The nanobody covered a patch of a bacterial non-heme iron oxygenase ferredoxin subunit where short strands meet several loops. The surface mixed exposed backbone, nonpolar side chains and a few charges.

Target sequence: MAEWVQATTVDAVPEGGGVEVTVNGRIVAVFRVGEEFFALDGICPHAGGPLGKGRLDGTVVTCPWHGWQFDVRTGEHCLNPNICQASFPVKVEDGKVFVQL

Starting nanobody: QVQLVESGGSLVQPGGSLRLSCAASGRTSRIKTMGWFRQAPGKEREFVAAININGGSTNYADSAKGRFTLSRDNTKNTVYLQMNSLKPDDTAVYYCAASNYANVPTSESDYKYWGQGTQVTVSS

Predicted structure:
Amino acid sequence: MAEWVQATTVDAVPEGGGVEVTVNGRIVAVFRVGEEFFALDGICPHAGGPLGKGRLDGTVVTCPWHGWQFDVRTGEHCLNPNICQASFPVKVEDGKVFVQL
Amino acid sequence: QVQLVESGGSLVQPGGSLRLSCAASGRTSRIKTMGWFRQAPGKEREFVAAININGGSTNYADSAKGRFTLSRDNTKNTVYLQMNSLKPDDTAVYYCAASNYANVPTSESDYKYWGQGTQVTVSS
């Protein structure tokens, strides 16, 4: 069973946006959509851009370097679903956001 | 193209147990969550329980907590629902469902693939 690791806090993730965090040496993007949180590998597969710093429109994040777009719920690229970013389960406990890598 | 096949539905007495199975086949590489919904006559389909097949995280509906247990066999692409202490209120068609979401969703609209259902009847 994969371990839960604290990635950030609820207050650190703006609603409708995301943050980039480092969790056990891995860069992770954590997104907040309403009351839900989602996590993707933070390194865009195109050229390594910082997905956690991308613009979030609903459930779609846009990489700030070259504009590739991913669904944060699944990690799938919006135009080519054969391209898929790693996605991780998220839970919230006591104002803390955990991811399961 | 993913196929989900349920088995194990039966008639049991109150207090009895059943084990449901759901085997996934086809292009299963994007499936991250598998689980169970149920629909009793005259009611809307409702979430029962689901598990992330990689990390093993679970969600259970309140009606299932403490009585139902999920498990998985990744070598067979199969999830199981062990149902104990069954009550007449558990009578329903049980549907296997699968999702591409890593967060174990509880809404049926977040599940992309569905089985045909297996009937569970709990009757004295």
């Amino acid at each position: 069973m994969a371990e839960w690791v604290q990635a950030t806090t609820v207050d650190a993730v703006p609603e409708g946006g995301g943050v980039e965090v480092t969790v056990n040496g891995r860069i992770v993007a954590v997104f907040r959509v309403g009351e839900e949180f989602f996590a993707l590998d933070g390194i865009c597969p195109h050229a390594g851009g910082p997905l956690g710093k991308g613009r979030l429109d609903g459930t779609v994040v846009t990489c700030p370097w070259h504009g590739w777009q991913f669904d944060v719920r699944t990690g799938e690229h919006c135009l080519n679903p054969n391209i898929c970013q790693a996605s991780f389960p998220v839970k919230v406990e006591d104002g803390k956001v955990f991811v399961q890598l | 193209q993913v196929q989900l096949v349920e088995s194990g539905g039966s008639l049991v007495q109150p207090g009895g147990s059943l084990r449901l199975s759901c085997a996934a086949s086809g292009r299963t590489s994007r499936i991250k969550t598998m689980g169970w919904f149920r629909q009793a006559p005259g009611k809307e389909r409702e979430f029962v329980a689901a598990i992330n097949i990689n990390g093993g995280s679970t969600n259970y509906a309140d009606s299932a907590k403490g009585r139902f247990t999920l498990s998985r066999d990744n070598t067979k692409n199969t999830v199981y629902l062990q149902m104990n202490s069954l009550k007449p209120d558990d009578t329903a068609v049980y549907y296997c469902a699968a999702s591409n979401y890593a967060n174990v969703p509880t809404s049926e609209s977040d599940y992309k693939y569905w089985g045909q259902g297996t009937q569970v009847t709990v009757s004295s």

Residues are numbered sequentially along each chain, without an antibody numbering scheme. Nothing was measured in the laboratory: structures and outcomes alike were computed.

At the start, the nanobody's CDR1 reached target E76 through R30, and target T74 and S87 through K32. CDR2 lay beside target Q100, while CDR3 ran from target R73 and T74 across P89 to F37 and V90. This design served as the first lead.

The first variant carried N103->K in CDR3, where the asparagine hydrogen-bonded to the backbone of target F37 and V90. It was predicted to come out far behind the current lead. No reliable bound structure emerged. A short amide can both donate and accept hydrogen bonds, and the long, charged lysine probably could not serve the same backbone groups.

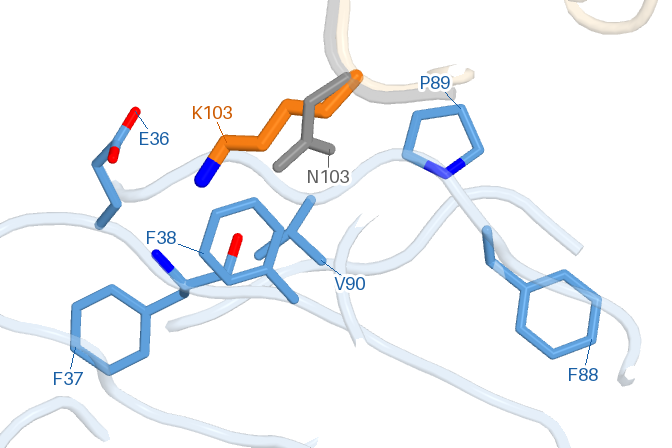
N103->K laid onto the earlier design's pose near target F37, F38 and V90, with the old side chain gray, the new one orange and target residues blue. In every panel, a dashed line is a polar contact in that particular model; some don't hold up in repeat predictions, and the text doesn't count them.

N103->M exchanged the same backbone-binding asparagine for an uncharged side chain. The binding prediction was a large loss. Again the nanobody could not be placed with confidence. Charge alone therefore seemed an insufficient explanation, since both replacements lengthened the side chain and removed its amide.

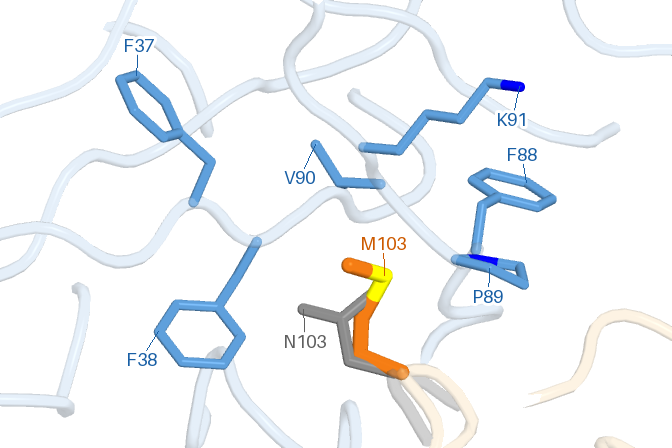
N103->M laid onto the earlier design's pose near target F37, P89 and V90.

In CDR2, S57->A replaced a serine that only grazed target W4, P89 and Q100. This variant was expected to bind better, and it became the current lead. A57 rested against W4 and P89, and its backbone hydrogen-bonded to Q100. Binder N52 also settled against P89, although CDR1 gave up some hydrogen bonds. A methyl group probably suited the two rings better than a hydroxyl that needed a partner.

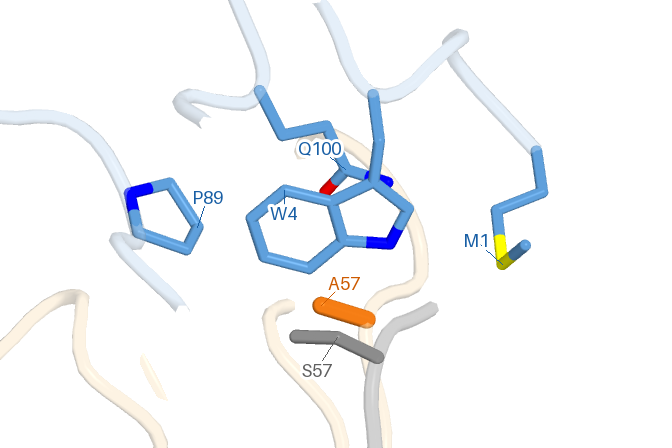
S57->A with target W4, P89 and Q100.

The next variant combined N52->H and G55->L in CDR2 with N100->R and Y101->I in CDR3. N52 had touched target P89, and the backbone of G55 had bonded to target A2 and Q100. N100 had met target T74 and hydrogen-bonded to E76, while Y101 had lain against target R73 and T74, hydrogen-bonding to the arginine. With these four in the sequence, predicted affinity rose, and all were carried forward.

H52 still touched P89. L55 kept the backbone bonds and added contact with target A2, P89, Q100 and L101. R100 formed a salt bridge with E76, and I101 leaned on R73. That target arginine also gained a backbone hydrogen bond with binder A102 and a salt bridge with binder D110. Added nonpolar contact and charge pairing were plausible causes, but no single replacement could be credited.

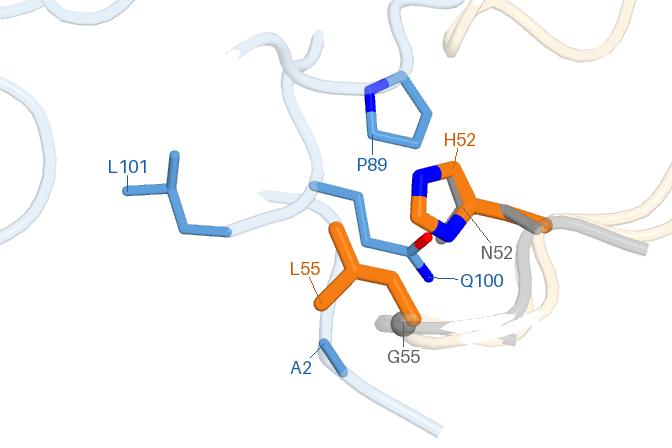
G55->L and N52->H with target A2, P89, Q100 and L101.

D110->S removed the CDR3 carboxylate that paired with target R73. The variant was predicted to fall behind the current lead. S110 made no lasting contact with the target, and binder R30 slipped off target C84. A short, neutral serine could not supply the salt bridge, which may have accounted for the loss.

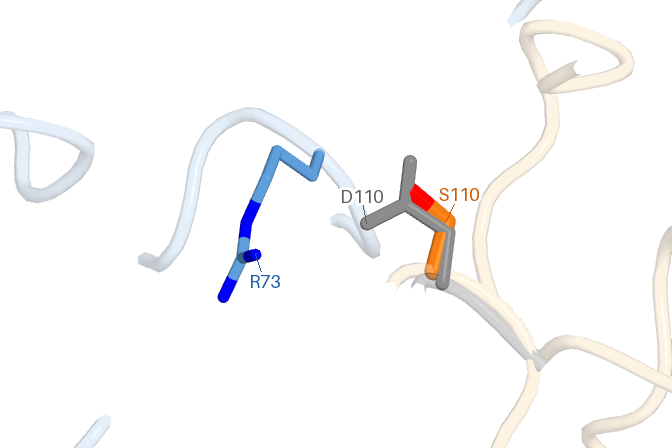
D110->S with target R73.

T33->V altered a CDR1 residue that had no persistent target contact. The computed verdict on binding was essentially no change, so the threonine stayed. Valine made no lasting contact either, and exchanging a hydroxyl for a methyl here apparently mattered little.

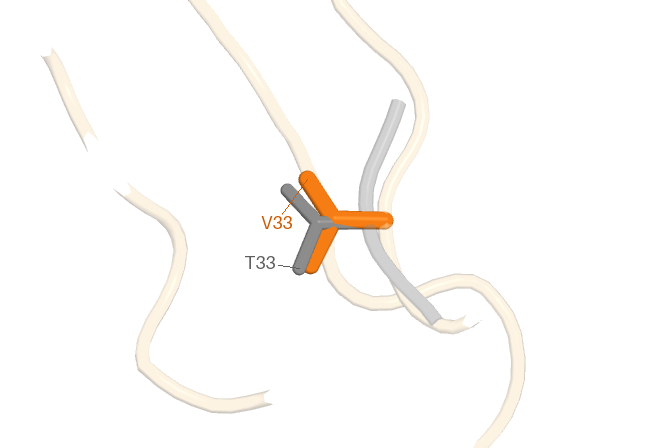
T33->V, with no target residue close enough to be drawn.

I101->T changed the CDR3 isoleucine that leaned on target R73. This variant was expected to bind worse. Threonine still touched R73, but the arginine lost its bonds to binder A102 and D110. Elsewhere, binder K32 regained a hydrogen bond to target T74, and A102 reached target P89. The smaller, more polar side chain may have covered the nonpolar part of R73 less well.

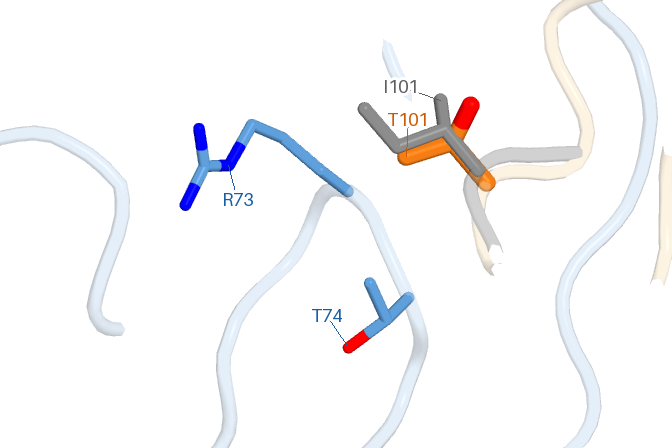
I101->T with target R73 and T74.

K32->N in CDR1 was then combined with H52->W, L55->T and A57->H in CDR2. In the current lead, K32 only brushed target T74, C84 and S87, and H52 touched target P89. L55 and A57 together covered target A2, W4, P89, Q100 and L101. Once these replacements were in, predicted affinity was much lower.

N32 hardly reached T74, while W52 spread across target S87, F88 and P89. T55 retained only P89, and H57 lay against W4 and P89, with the backbone hydrogen bonds at both positions gone. The larger rings may have displaced CDR2 as the leucine's contacts were removed, though the individual effects could not be separated.

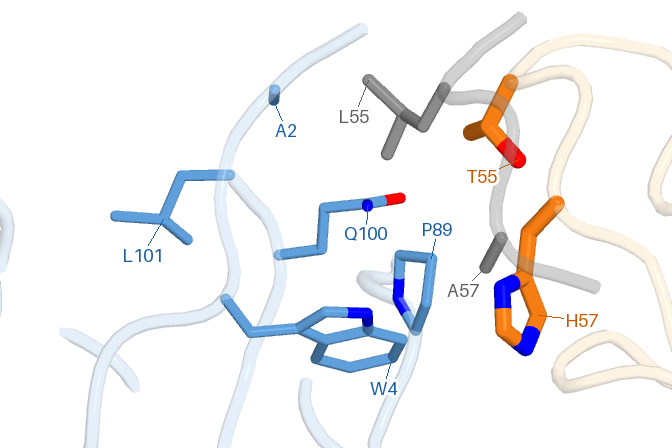
L55->T and A57->H with target A2, W4, P89, Q100 and L101.

Another variant joined R30->F, L55->F, I101->V and N103->S. R30 had paired with target E76, hydrogen-bonded to the backbone of P81 and touched C84. L55 had occupied its site between target A2 and L101, I101 had leaned on target R73, and N103 had bonded to the backbone of target F37 and V90. The combination was predicted to finish far behind the current lead.

F30 had no stable contact. F55 touched target P89, Q100 and L101 but lost its backbone bonds. V101 met target F38 and R73, and S103 touched F38 and V90 without the asparagine's hydrogen bonds. Polar anchors had disappeared from all three loops, a likely cause that could not be pinned on one replacement.

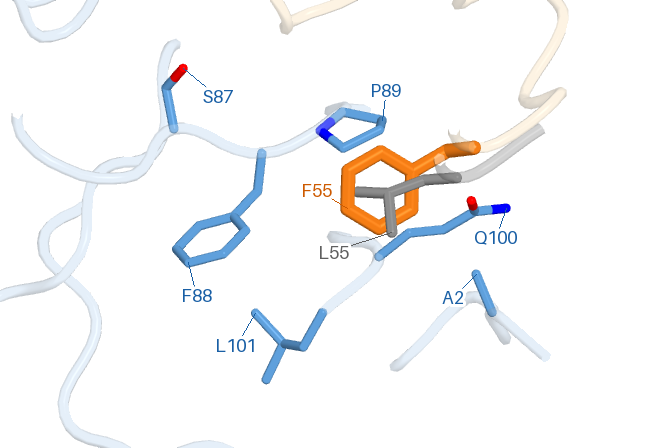
L55->F with target A2, P89, Q100 and L101.

L55->V shortened only the CDR2 leucine, which touched target A2, P89, Q100 and L101. The prediction for binding was a loss. Valine kept the first three contacts but no longer reached L101, and the backbone bonds to A2 and Q100 disappeared. Nonpolar character was apparently not enough: leucine's extra reach, or its branching farther from the backbone, probably mattered too.

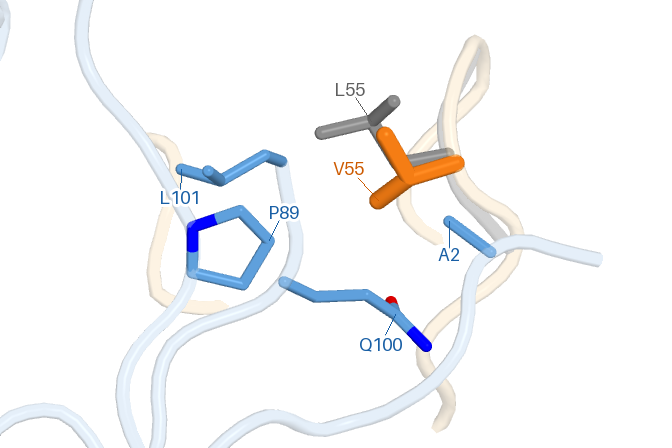
L55->V with target A2, P89, Q100 and L101.

A102->R replaced a CDR3 alanine that sat against target S87 and F88 and shared a backbone hydrogen bond with target R73. This variant was expected to bind far worse. It yielded no dependable bound arrangement. With the loop lying so close to the target, there was probably no room for a long, charged side chain.

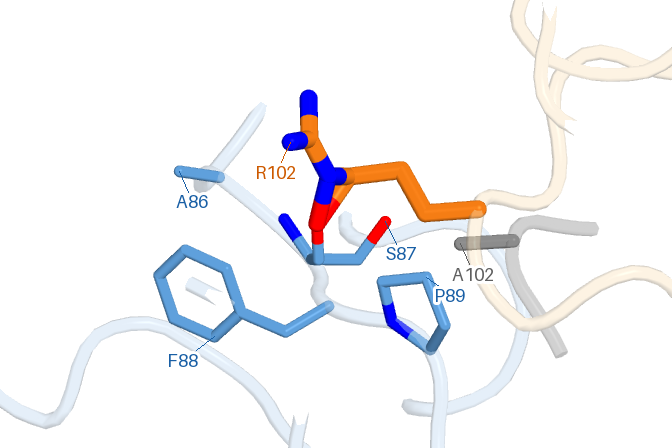
A102->R with target S87, F88 and P89.

P105->T changed a CDR3 proline that had no lasting contact with the target. With threonine in its place, predicted affinity was higher, and this variant became the current lead. T105 made no lasting contact itself. Binder K32 hydrogen-bonded to target T74 and S87, and binder A102 reached target P89. Meanwhile, binder L55 lost its bond to target Q100, and target R73 lost its bonds to binder A102 and D110.

Removing the proline ring may have let CDR3 settle differently. The contacts did not clearly explain the gain, however, because I101->T had produced several of the same shifts with the opposite outcome.

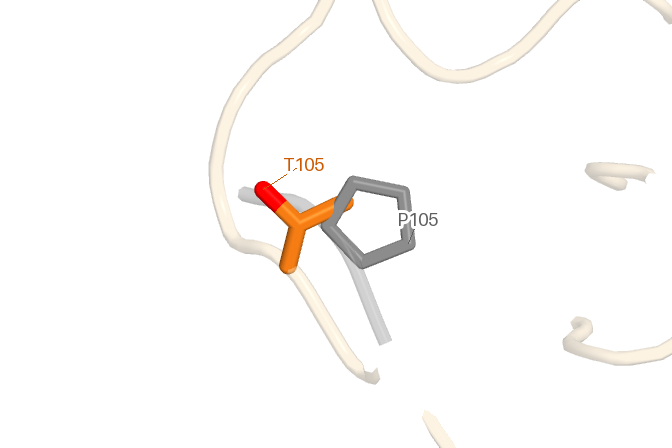
P105->T, with no target residue close enough to be drawn.

The next variant combined R30->E, K32->L, I101->N and N103->M. R30 had paired with target E76, and K32 had hydrogen-bonded to target T74 and S87. I101 had rested on target R73, and N103 had bonded to the backbone of target F37 and V90. The variant was predicted to trail the current lead by a wide margin. No trustworthy complex was obtained. Glutamate at binder position 30 might have repelled E76, but N103->M had been similarly disruptive alone, so little could be inferred about the other three replacements.

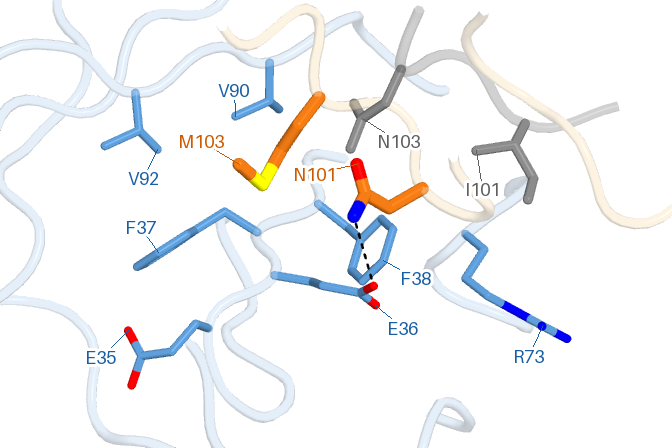
N103->M and I101->N with target F37, F38, R73 and V90.

T33->V was tried again in the new background, where this CDR1 threonine still lacked a stable target contact. The binding prediction was about unchanged, and the replacement was not kept. V33 also stayed clear of the target. The backbone bond between binder A102 and target R73 returned without evident benefit, suggesting that it was not decisive.

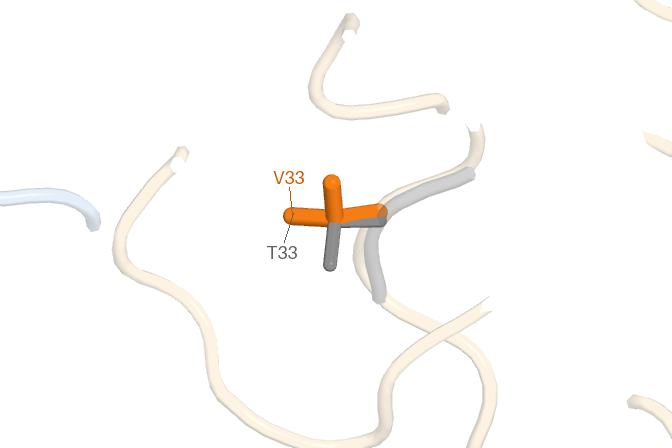
T33->V, with no target residue near enough to appear.

L55->E put a carboxylate in place of the CDR2 leucine, which touched target P89, Q100 and L101 and bonded through its backbone to target A2. This variant was expected to bind much worse. E55 retained P89 and Q100 but lost L101 and the bond to A2, and binder A57 came away from P89. A charge with no partner was probably costly on this largely nonpolar patch. As with valine, the predicted loss accompanied a failure to hold both A2's backbone and L101.

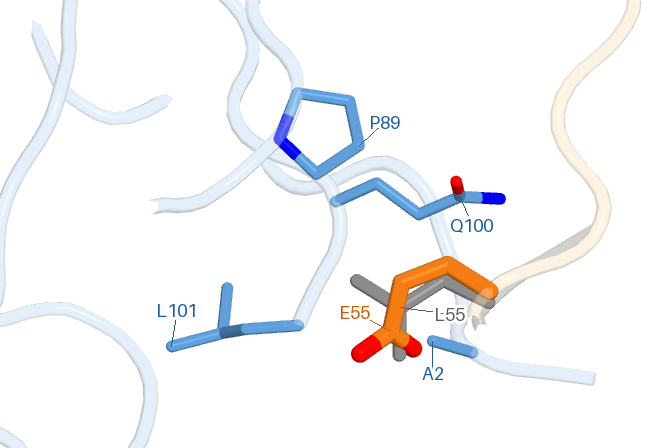
L55->E with target A2, P89, Q100 and L101.

I53->V trimmed a CDR2 isoleucine that made no persistent target contact. With valine in the sequence, predicted affinity was about the same, and the isoleucine was retained. V53 did not engage the target either, so the missing carbon probably contributed little to the interface.

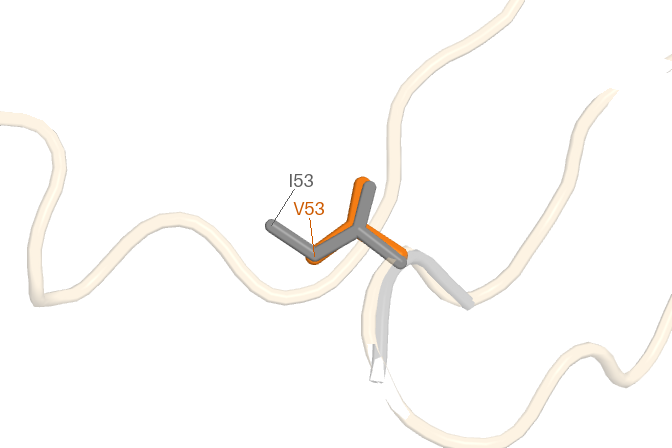
I53->V, with no target residue close enough to be drawn.

The best design overall was the lead established by P105->T, which also carried N52->H, G55->L, S57->A, N100->R and Y101->I. It was predicted to bind far better than the starting nanobody, and its interface was modelled with confidence.

Final nanobody: QVQLVESGGSLVQPGGSLRLSCAASGRTSRIKTMGWFRQAPGKEREFVAAIHINLGATNYADSAKGRFTLSRDNTKNTVYLQMNSLKPDDTAVYYCAASRIANVTTSESDYKYWGQGTQVTVSS

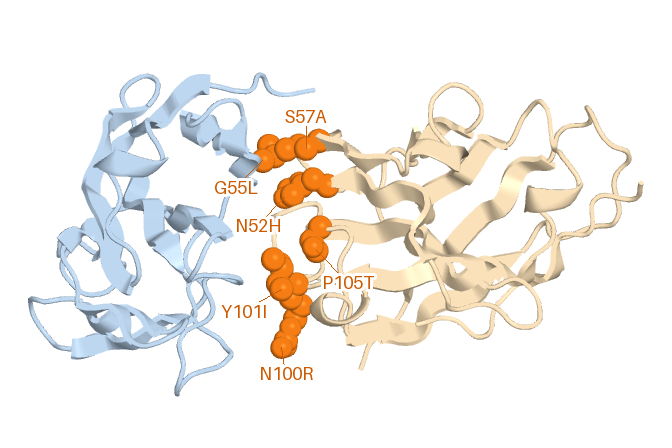
The whole final complex, with the target pale blue, the binder pale orange and the side chains that differ from the start shown as orange spheres.

On this target, the predictions favored a closely fitted CDR3. Binder position 103 preferred asparagine for the backbone of target F37 and V90, and position 102 preferred a small alanine against target S87, F88 and P89. Isoleucine did better than threonine at 101, beside target R73, and threonine did better than proline at 105. Aspartate was favored over serine at 110, although in the final model it had lost its salt bridge and lay near the like charge of target E36.

In CDR2, the predictions favored leucine at 55 to reach target P89 and L101, and alanine at 57 against target W4 and P89. The best design also placed binder H52 on target P89, binder R30 and R100 against target E76, and binder K32 beside target T74 and S87, though none of these was tested alone. Binder positions 33 and 53 tolerated valine. The changes to avoid, by these predictions, were long side chains at 102 or 103 and a shorter or acidic one in place of the leucine at 55.